A tyrosine on a helix near the C-terminus of RelE, an addiction module toxin from Campylobacterota, lay amid the site covered by this nanobody, with an aspartate one turn before it and a pair of lysines one turn after.

Target: MKILYSGTFKKSAKKLSKHYKSFKKDLNLFITSLNDNPNQGTKLAQGLYKVRIKNSDNNKGKSAGYRIITYSIIEDEIFLVDIYSKSEMENISDVAIDMIVYEYKKG

Starting nanobody: QVQLVESGGGLVQPGRSLRLSCAASGYILSNYIVAWYRQAPGKQRELVASIFRDGSTDYADSVKGRFTISRDNGKNTVYLQMNSLKPEDTAVYYCNVITSDYWGQGTQVTVSS

A model of the two together, with the target as the first chain:
């Protein structure tokens, strides 16, 4: 399984890692899980998913943790579009997702 | 199910023009980034032209100055005007919204003398 990260994802992850001590561990558990379940979470569109992962700092489970947007249309490849904390943001806009996916497909 | 239908392809001589159409049901195309792609035999599908929600456009270097993407919101249709066609433009042409991996039949363009 090849995992690719958008520039936006990298920036968001860096910000979250400075805010939440458990972030790196929680993200690594998710990354490892992709080998067994690459299309997990709620389907937003063909190949596009929103995944809920826990934030171990707050002990409130997956509903209060992070959200990861994934895009998977190439066999054995997953593109991580963005990540955010539910406590800091309700949803990422469709406009933002479309632009990130466009840059991925442009090359 | 969302359906995008390509039309307007054909056999033309080098230097001629064609206009391709992309009609949608189930999408309002002005709400998405819509793109034309092409696939020549034995090659991977490549992005050719894109139109954004605000109407701005982007093109592959190989078609710049020759191809024009446009959108008619009243007809919910996206077009590709292809001028100065060359043999290397020969391919099946597809349209899609940028996040979709569902592909229609496409429309064949063949540029040959």
């Amino acid at each position: 399984m090849k995992i690719l990260y958008s520039g936006t994802f990298k920036k968001s992850a860096k910000k979250l890692s400075k805010h939440y001590k458990s972030f790196k561990k929680d993200l690594n558990l998710f990354i490892t899980s992709l080998n067994d379940n690459p299309n997990q979470g709620t389907k937003l569109a063909q190949g596009l998913y929103k995944v809920r992962i826990k934030n171990s700092d707050n002990n409130k489970g997956k509903s209060a943790g992070y959200r990861i947007i994934t895009y998977s249309i190439i066999e054995d490849e997953i593109f991580l579009v963005d990540i955010y904390s539910k406590s800091e943001m309700e949803n990422i806009s469709d406009v933002a997702i479309d632009m990130i996916v466009y840059e991925y497909k442009k090359g | 199910q969302v359906q995008l239908v390509e039309s307007g392809g054909g056999l033309v001589q080098p230097g001629r023009s064609l206009r391709l159409s992309c009609a949608a049901s189930g999408y309002i195309l002005s709400n998405y980034i819509v793109a034309w792609y092409r696939q020549a035999p034995g090659k991977q599908r490549e992005l050719v032209a894109s139109i954004f929600r605000d109407g701005s456009t982007d093109y592959a270097d190989s078609v710049k100055g020759r191809f024009t993407i446009s959108r008619d919101n009243g007809k919910n249709t996206v077009y590709l005007q292809m001028n100065s066609l060359k043999p290397e433009d020969t391919a099946v042409y597809y349209c899609n919204v940028i996040t979709s991996d569902y592909w229609g039949q496409g429309t064949q363009v063949t540029v040959s003398s």

Both chains are numbered sequentially, without an antibody numbering scheme, and every edit refers to the binder. The site ran along the target's helix from D94 to K106 and took in strand and loop residues around Q46 and Y71. All structures and outcomes were computed, and none was confirmed by experiment.

Y32W enlarged a CDR1 tyrosine that only grazed target D98. Predicted binding was much weaker, and the variant had no reliable pose. So faint a contact did not explain the loss; the tyrosine may have helped shape its loop.

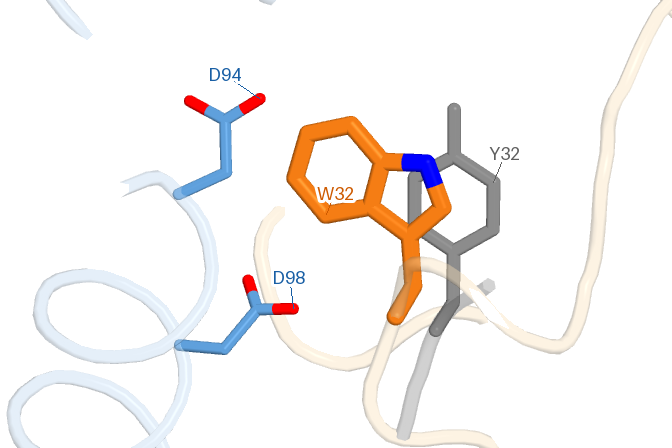
Y32W near target D94 and D98, with the old side chain in gray, the new one in orange and target residues in blue. These views use one predicted model apiece and draw its polar contacts as dashes; the description keeps to bonds found in a majority of the models.

S100I replaced a CDR3 serine whose backbone hydrogen-bonded to target K105. The edit was predicted to destabilize the complex severely, leaving no dependable binding mode. A bulky, β-branched side chain may have been hard to fit where the backbone approached the target.

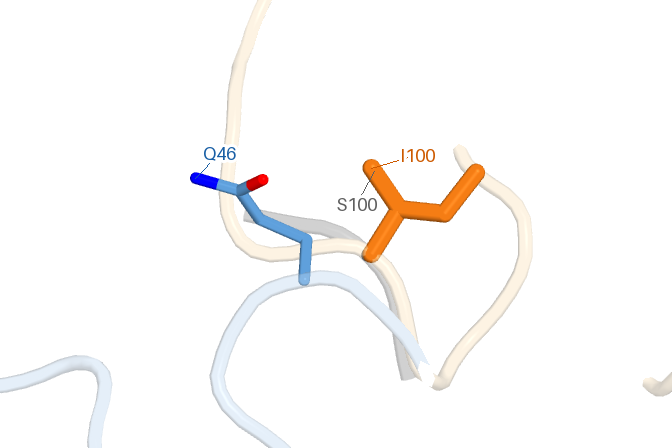
S100I laid onto the parent's pose, near target Q46.

D101T removed a charge from CDR3, where the aspartate rested against target I73. Predicted binding was stronger, and this variant became the parent. T101 lay against target Y71 and binder T99 reached target L48, although binder S100 lost its backbone bond to target K105. A neutral side chain probably suited this largely nonpolar patch better than a carboxylate.

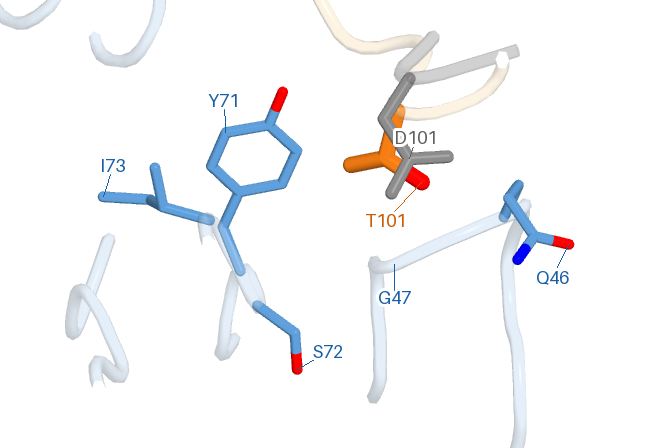
D101T among target Q46, G47, Y71, S72 and I73.

I98Y put an aromatic ring in place of a CDR3 isoleucine that packed against target D98, Y102 and K105 and made a backbone hydrogen bond to that lysine. Predicted binding fell sharply, and no credible pose emerged. The ring was probably too large for a space the isoleucine already filled.

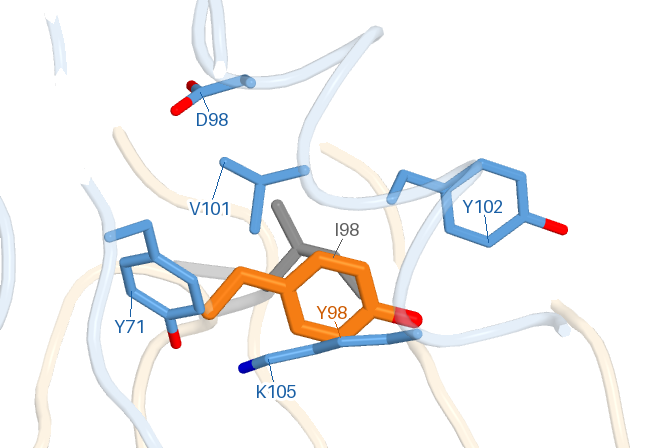
I98Y with target Y71, D98, V101, Y102 and K105.

S50T added a methyl group to a CDR2 serine lying against target Y102. Predicted binding was essentially unchanged, and the parent was kept. T50 held the same contact. Binder Y37 gained a hydrogen bond to target K105 while binder I33 lost touch with target Y102, possibly an even trade.

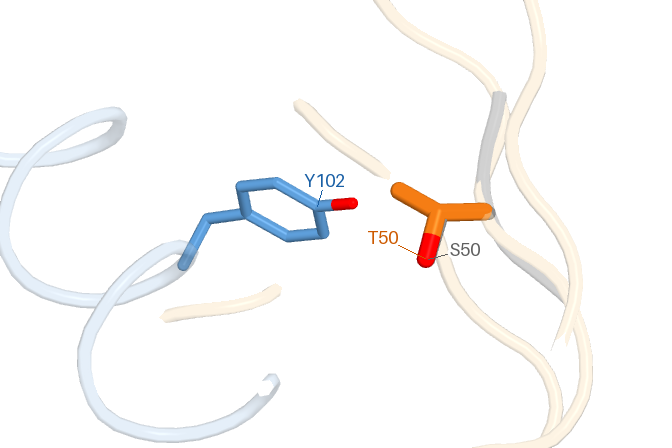
S50T beside target Y102.

D58I exchanged the CDR2 aspartate that hydrogen-bonded to target Y102 for a hydrocarbon side chain. This was predicted to destabilize the complex greatly, and the pose became uncertain. Isoleucine could neither accept that bond nor complement nearby target K106, the aspartate's salt-bridge partner in the starting design.

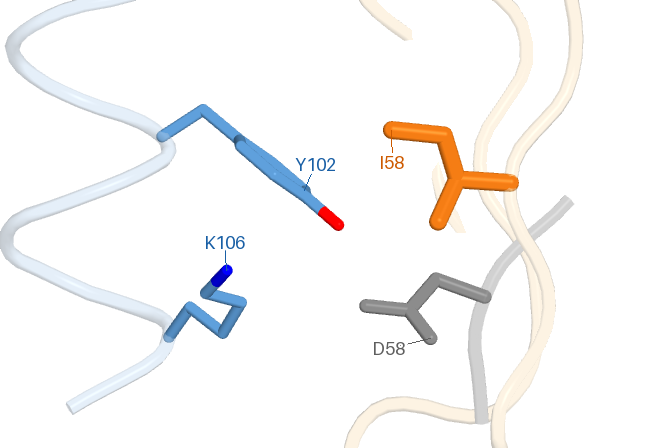
D58I with target Y102 and K106.

Y32S/I33V/R53L altered CDR1 and CDR2 together. In the parent, Y32 brushed target D98, I33 packed against target D98, M99 and Y102, and R53 lay on target V95 and formed a salt bridge with target D98. Predicted binding was far weaker, with no trustworthy pose. Losing the charge pair was a plausible cause, but the two smaller CDR1 side chains could also have contributed.

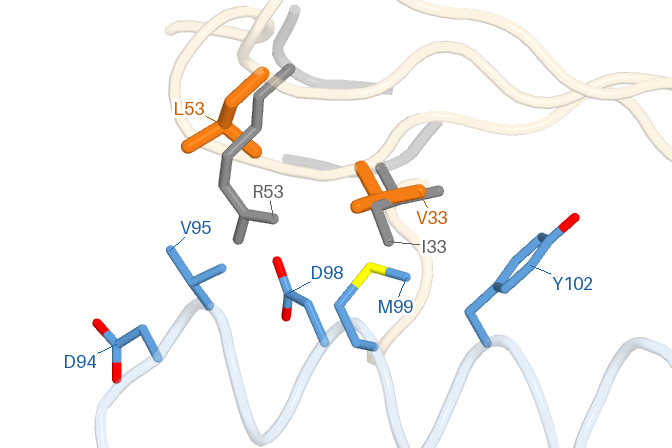
I33V and R53L with target D94, V95, D98, M99 and Y102.

S50G/T99I/T101I removed the serine side chain next to target Y102 and made two CDR3 threonines nonpolar. T99 had touched target L48, D98 and V101, with a backbone bond to target Y71, and T101 had rested on that same tyrosine. The combination was predicted to stabilize the complex and became the parent.

I99 kept the backbone bond and packed against target L48, Y71 and V101, I101 met target Q46 and Y71, and G50 scarcely reached target Y102. Elsewhere in the binder, L47 settled against target K105, D58 against target Y102, and S100 regained its backbone bond to target K105. Better nonpolar packing around target Y71 was a reasonable explanation, though no single edit could be credited.

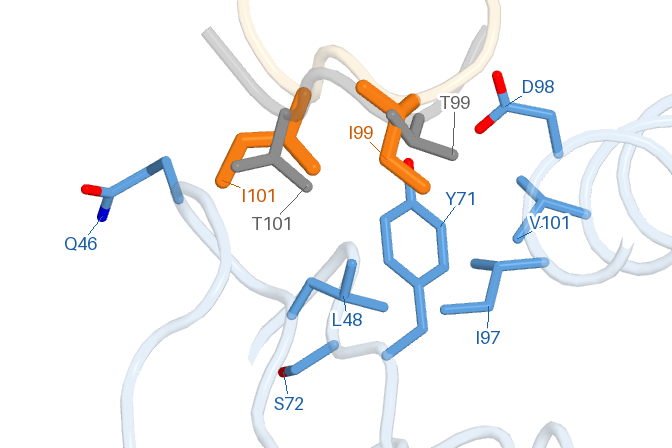
T99I and T101I with target Q46, L48, Y71, S72, I97, D98 and V101.

G50Y/Y102Q placed a ring at the glycine bordering target Y102 and replaced the binder's own Y102, in CDR3, which packed against and hydrogen-bonded to target Q46. Predicted binding was much weaker. Y50 did contact target Y102, and Q102 still touched target Q46, without the hydrogen bond. Despite small gains elsewhere, binder L47 lost target Y102 and K106, and binder D58 no longer packed on target Y102. The new ring may have crowded out its neighbours.

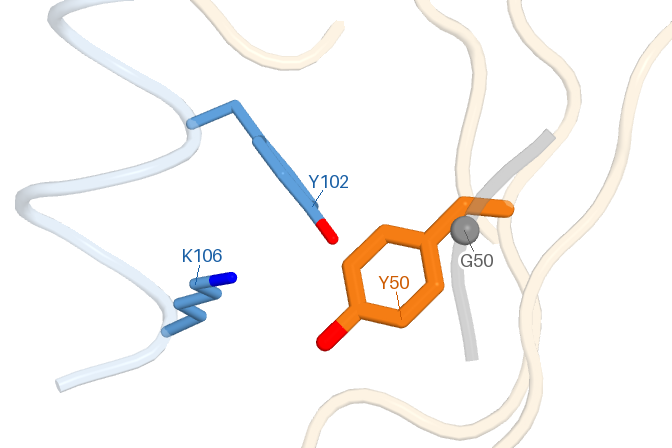
G50Y with target Y102 and K106.

G50Y/I98Y introduced tyrosines at the glycine skimming target Y102 and at the isoleucine set among target D98, V101, Y102 and K105. The pair was predicted to destabilize the complex heavily, and no convincing pose was found. I98Y alone had done the same to an earlier parent, so this said little more about position 50.

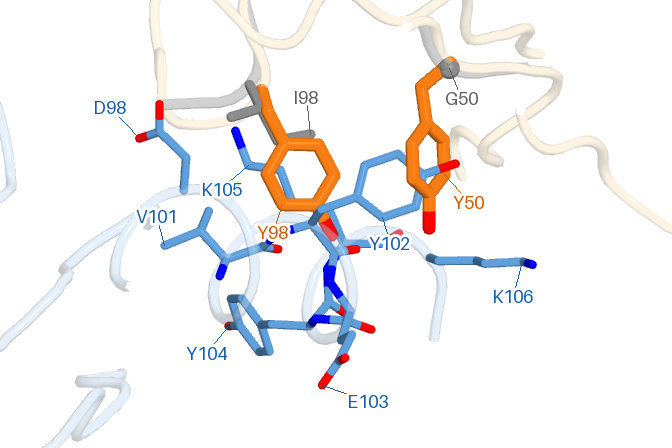
I98Y and G50Y laid onto the parent's pose, with target D98, V101, Y102, E103, Y104, K105 and K106.

R53N/I99L/S100V changed the arginine paired with target D98, the isoleucine on target L48, Y71 and V101, and the serine whose backbone bound target K105. Predicted binding dropped steeply. Both CDR3 positions kept their backbone bonds, but N53 made no lasting contact, and L99 packed on target D98 and V101, away from L48 and the Y71 ring. The lost salt bridge and shifted packing may both have mattered.

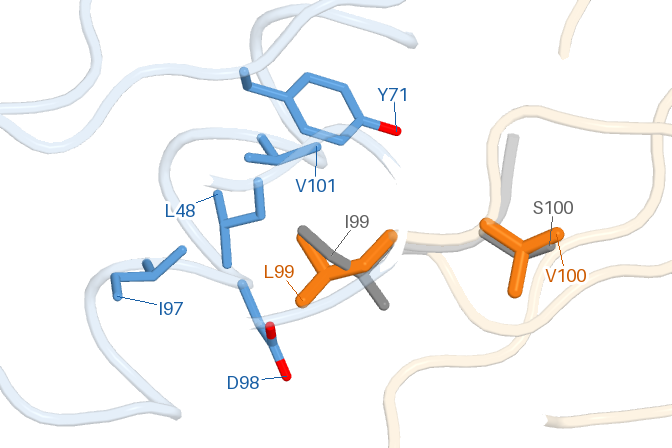
I99L and S100V with target L48, Y71, I97, D98 and V101.

I33L moved the branch point of the CDR1 side chain touching target D98, M99 and Y102. Predicted binding stayed about level, so the parent remained. L33 kept target D98 and Y102 and gave up M99, suggesting that this last contact was dispensable here.

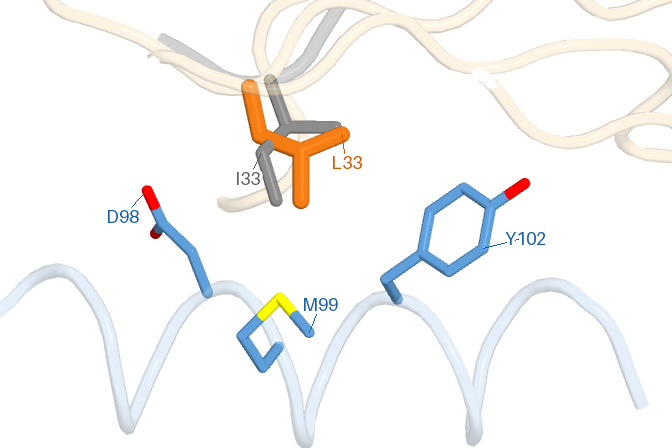
I33L with target D98, M99 and Y102.

G50S/I98S/I99Q restored the serine beside target Y102 and made two isoleucines polar: I98, on the target helix, and I99, against target L48, Y71 and V101. Predicted binding was far weaker, and the binder had no settled pose. Since earlier parents had tolerated S50, the loss of nonpolar surface in CDR3 was the likelier cause.

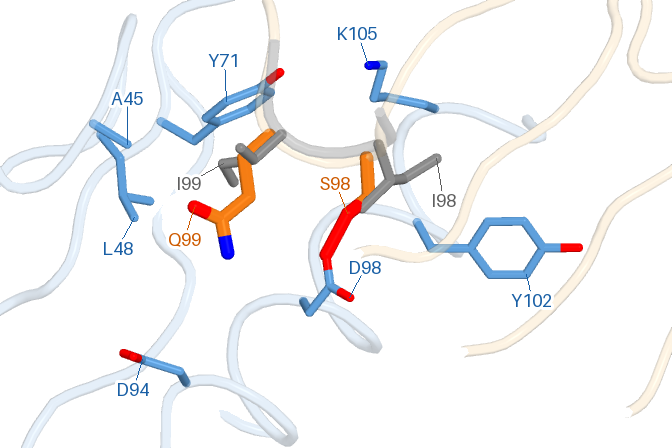
I99Q and I98S with target A45, L48, Y71, D94, D98, Y102 and K105.

F52W/Y102S enlarged the CDR2 ring lying on target M99 and Y102 and shortened the binder tyrosine bonded to target Q46. The predicted stability of the complex hardly moved, and neither edit was kept. W52 touched only target Y102, and S102 had no persistent partner. Unless the edits offset each other, the binder tyrosine contributed little, which pointed to G50Y as the costlier half of G50Y/Y102Q.

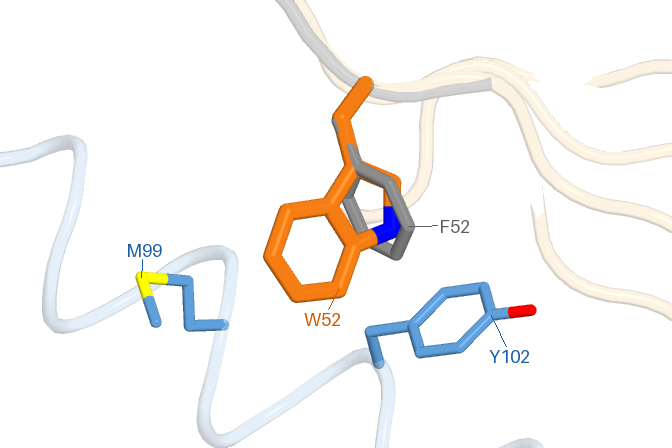
F52W with target M99 and Y102.

I98L/I99N/S100T rewrote the CDR3 stretch that packed against the target helix, L48 and Y71 and made backbone bonds to target Y71 and K105. It was predicted to destabilize the complex markedly. L98 made backbone bonds to both of those residues but no longer packed on target D98 or V101. N99 touched only target Q46, and T100 had no steady contact. Binder I33 also lost target M99 and Y102, and binder L47 lost target K105, suggesting that the rearranged loop had shifted the wider interface.

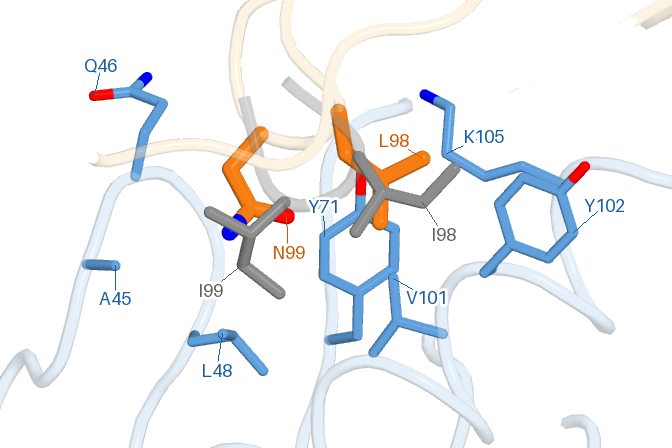
I98L and I99N with target A45, Q46, L48, Y71, V101, Y102 and K105.

I33L/S100A revisited the isoleucine on target D98, M99 and Y102 and removed the hydroxyl from the serine whose backbone bound target K105. Predicted binding was stronger, and both edits were carried forward. L33 again touched target D98 and Y102, while the A100 backbone bonded to both target Y71 and K105. Binder Y37 gained packing on target K105, and binder I101 on target I73. Because I33L alone had been neutral, the gain probably came from S100A, whose small side chain may have let the loop sit closer.

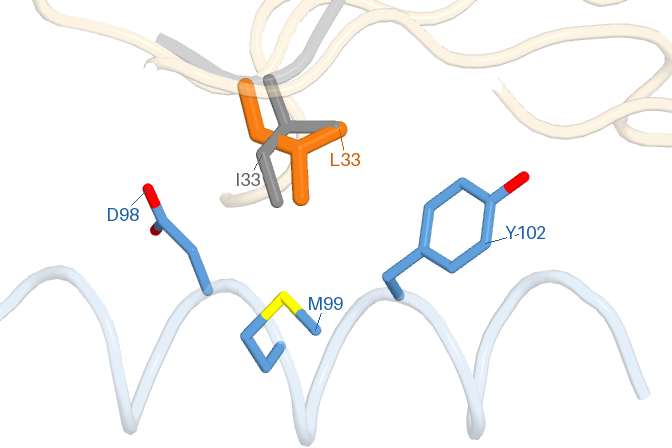
I33L shown with target D98, M99 and Y102.

That variant was the best overall. It differed from the start by I33L/S50G/T99I/S100A/D101I, had a confidently modelled interface and was predicted to bind much more strongly.

Final nanobody: QVQLVESGGGLVQPGRSLRLSCAASGYILSNYLVAWYRQAPGKQRELVAGIFRDGSTDYADSVKGRFTISRDNGKNTVYLQMNSLKPEDTAVYYCNVIIAIYWGQGTQVTVSS

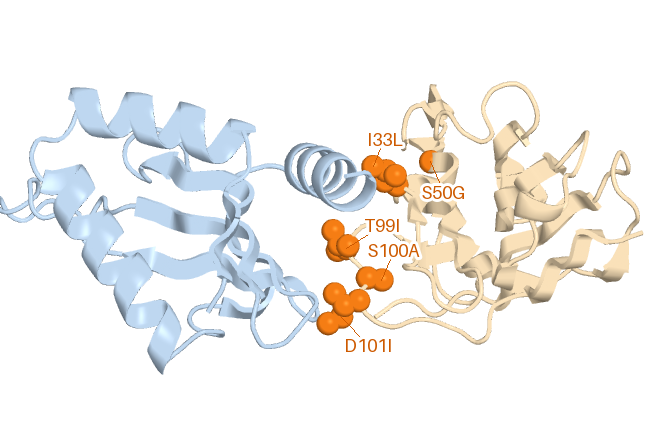
The whole final complex, with the target in pale blue, the binder in pale orange and side chains that differ from the start as orange spheres.

The predictions favored a binder that surrounded target Y102 with nonpolar side chains and met the helix's charges with opposite ones. Binder I98 was central, spanning target D98, V101, Y102 and K105, with support from L33, F52 and framework Y37 and L47. Binder R53 paired with target D98, and binder D58 with target K106 and the hydroxyl of Y102. Near target Y71, the preferred CDR3 had isoleucines at 99 and 101 flanking an alanine at 100, with its backbone bonded to target Y71 and K105.

Binder position 50 suited a small residue, while 33 accepted isoleucine or leucine, and 52 and 102 appeared to have some latitude. The predictions argued against tryptophan at 32, tyrosine at 98, isoleucine at 58 or 100, and aspartate at 101. On the less direct evidence of combined edits, they also disfavored a ring at 50, losing R53, β-branched residues in general at 100, and polar replacements for I98 and I99.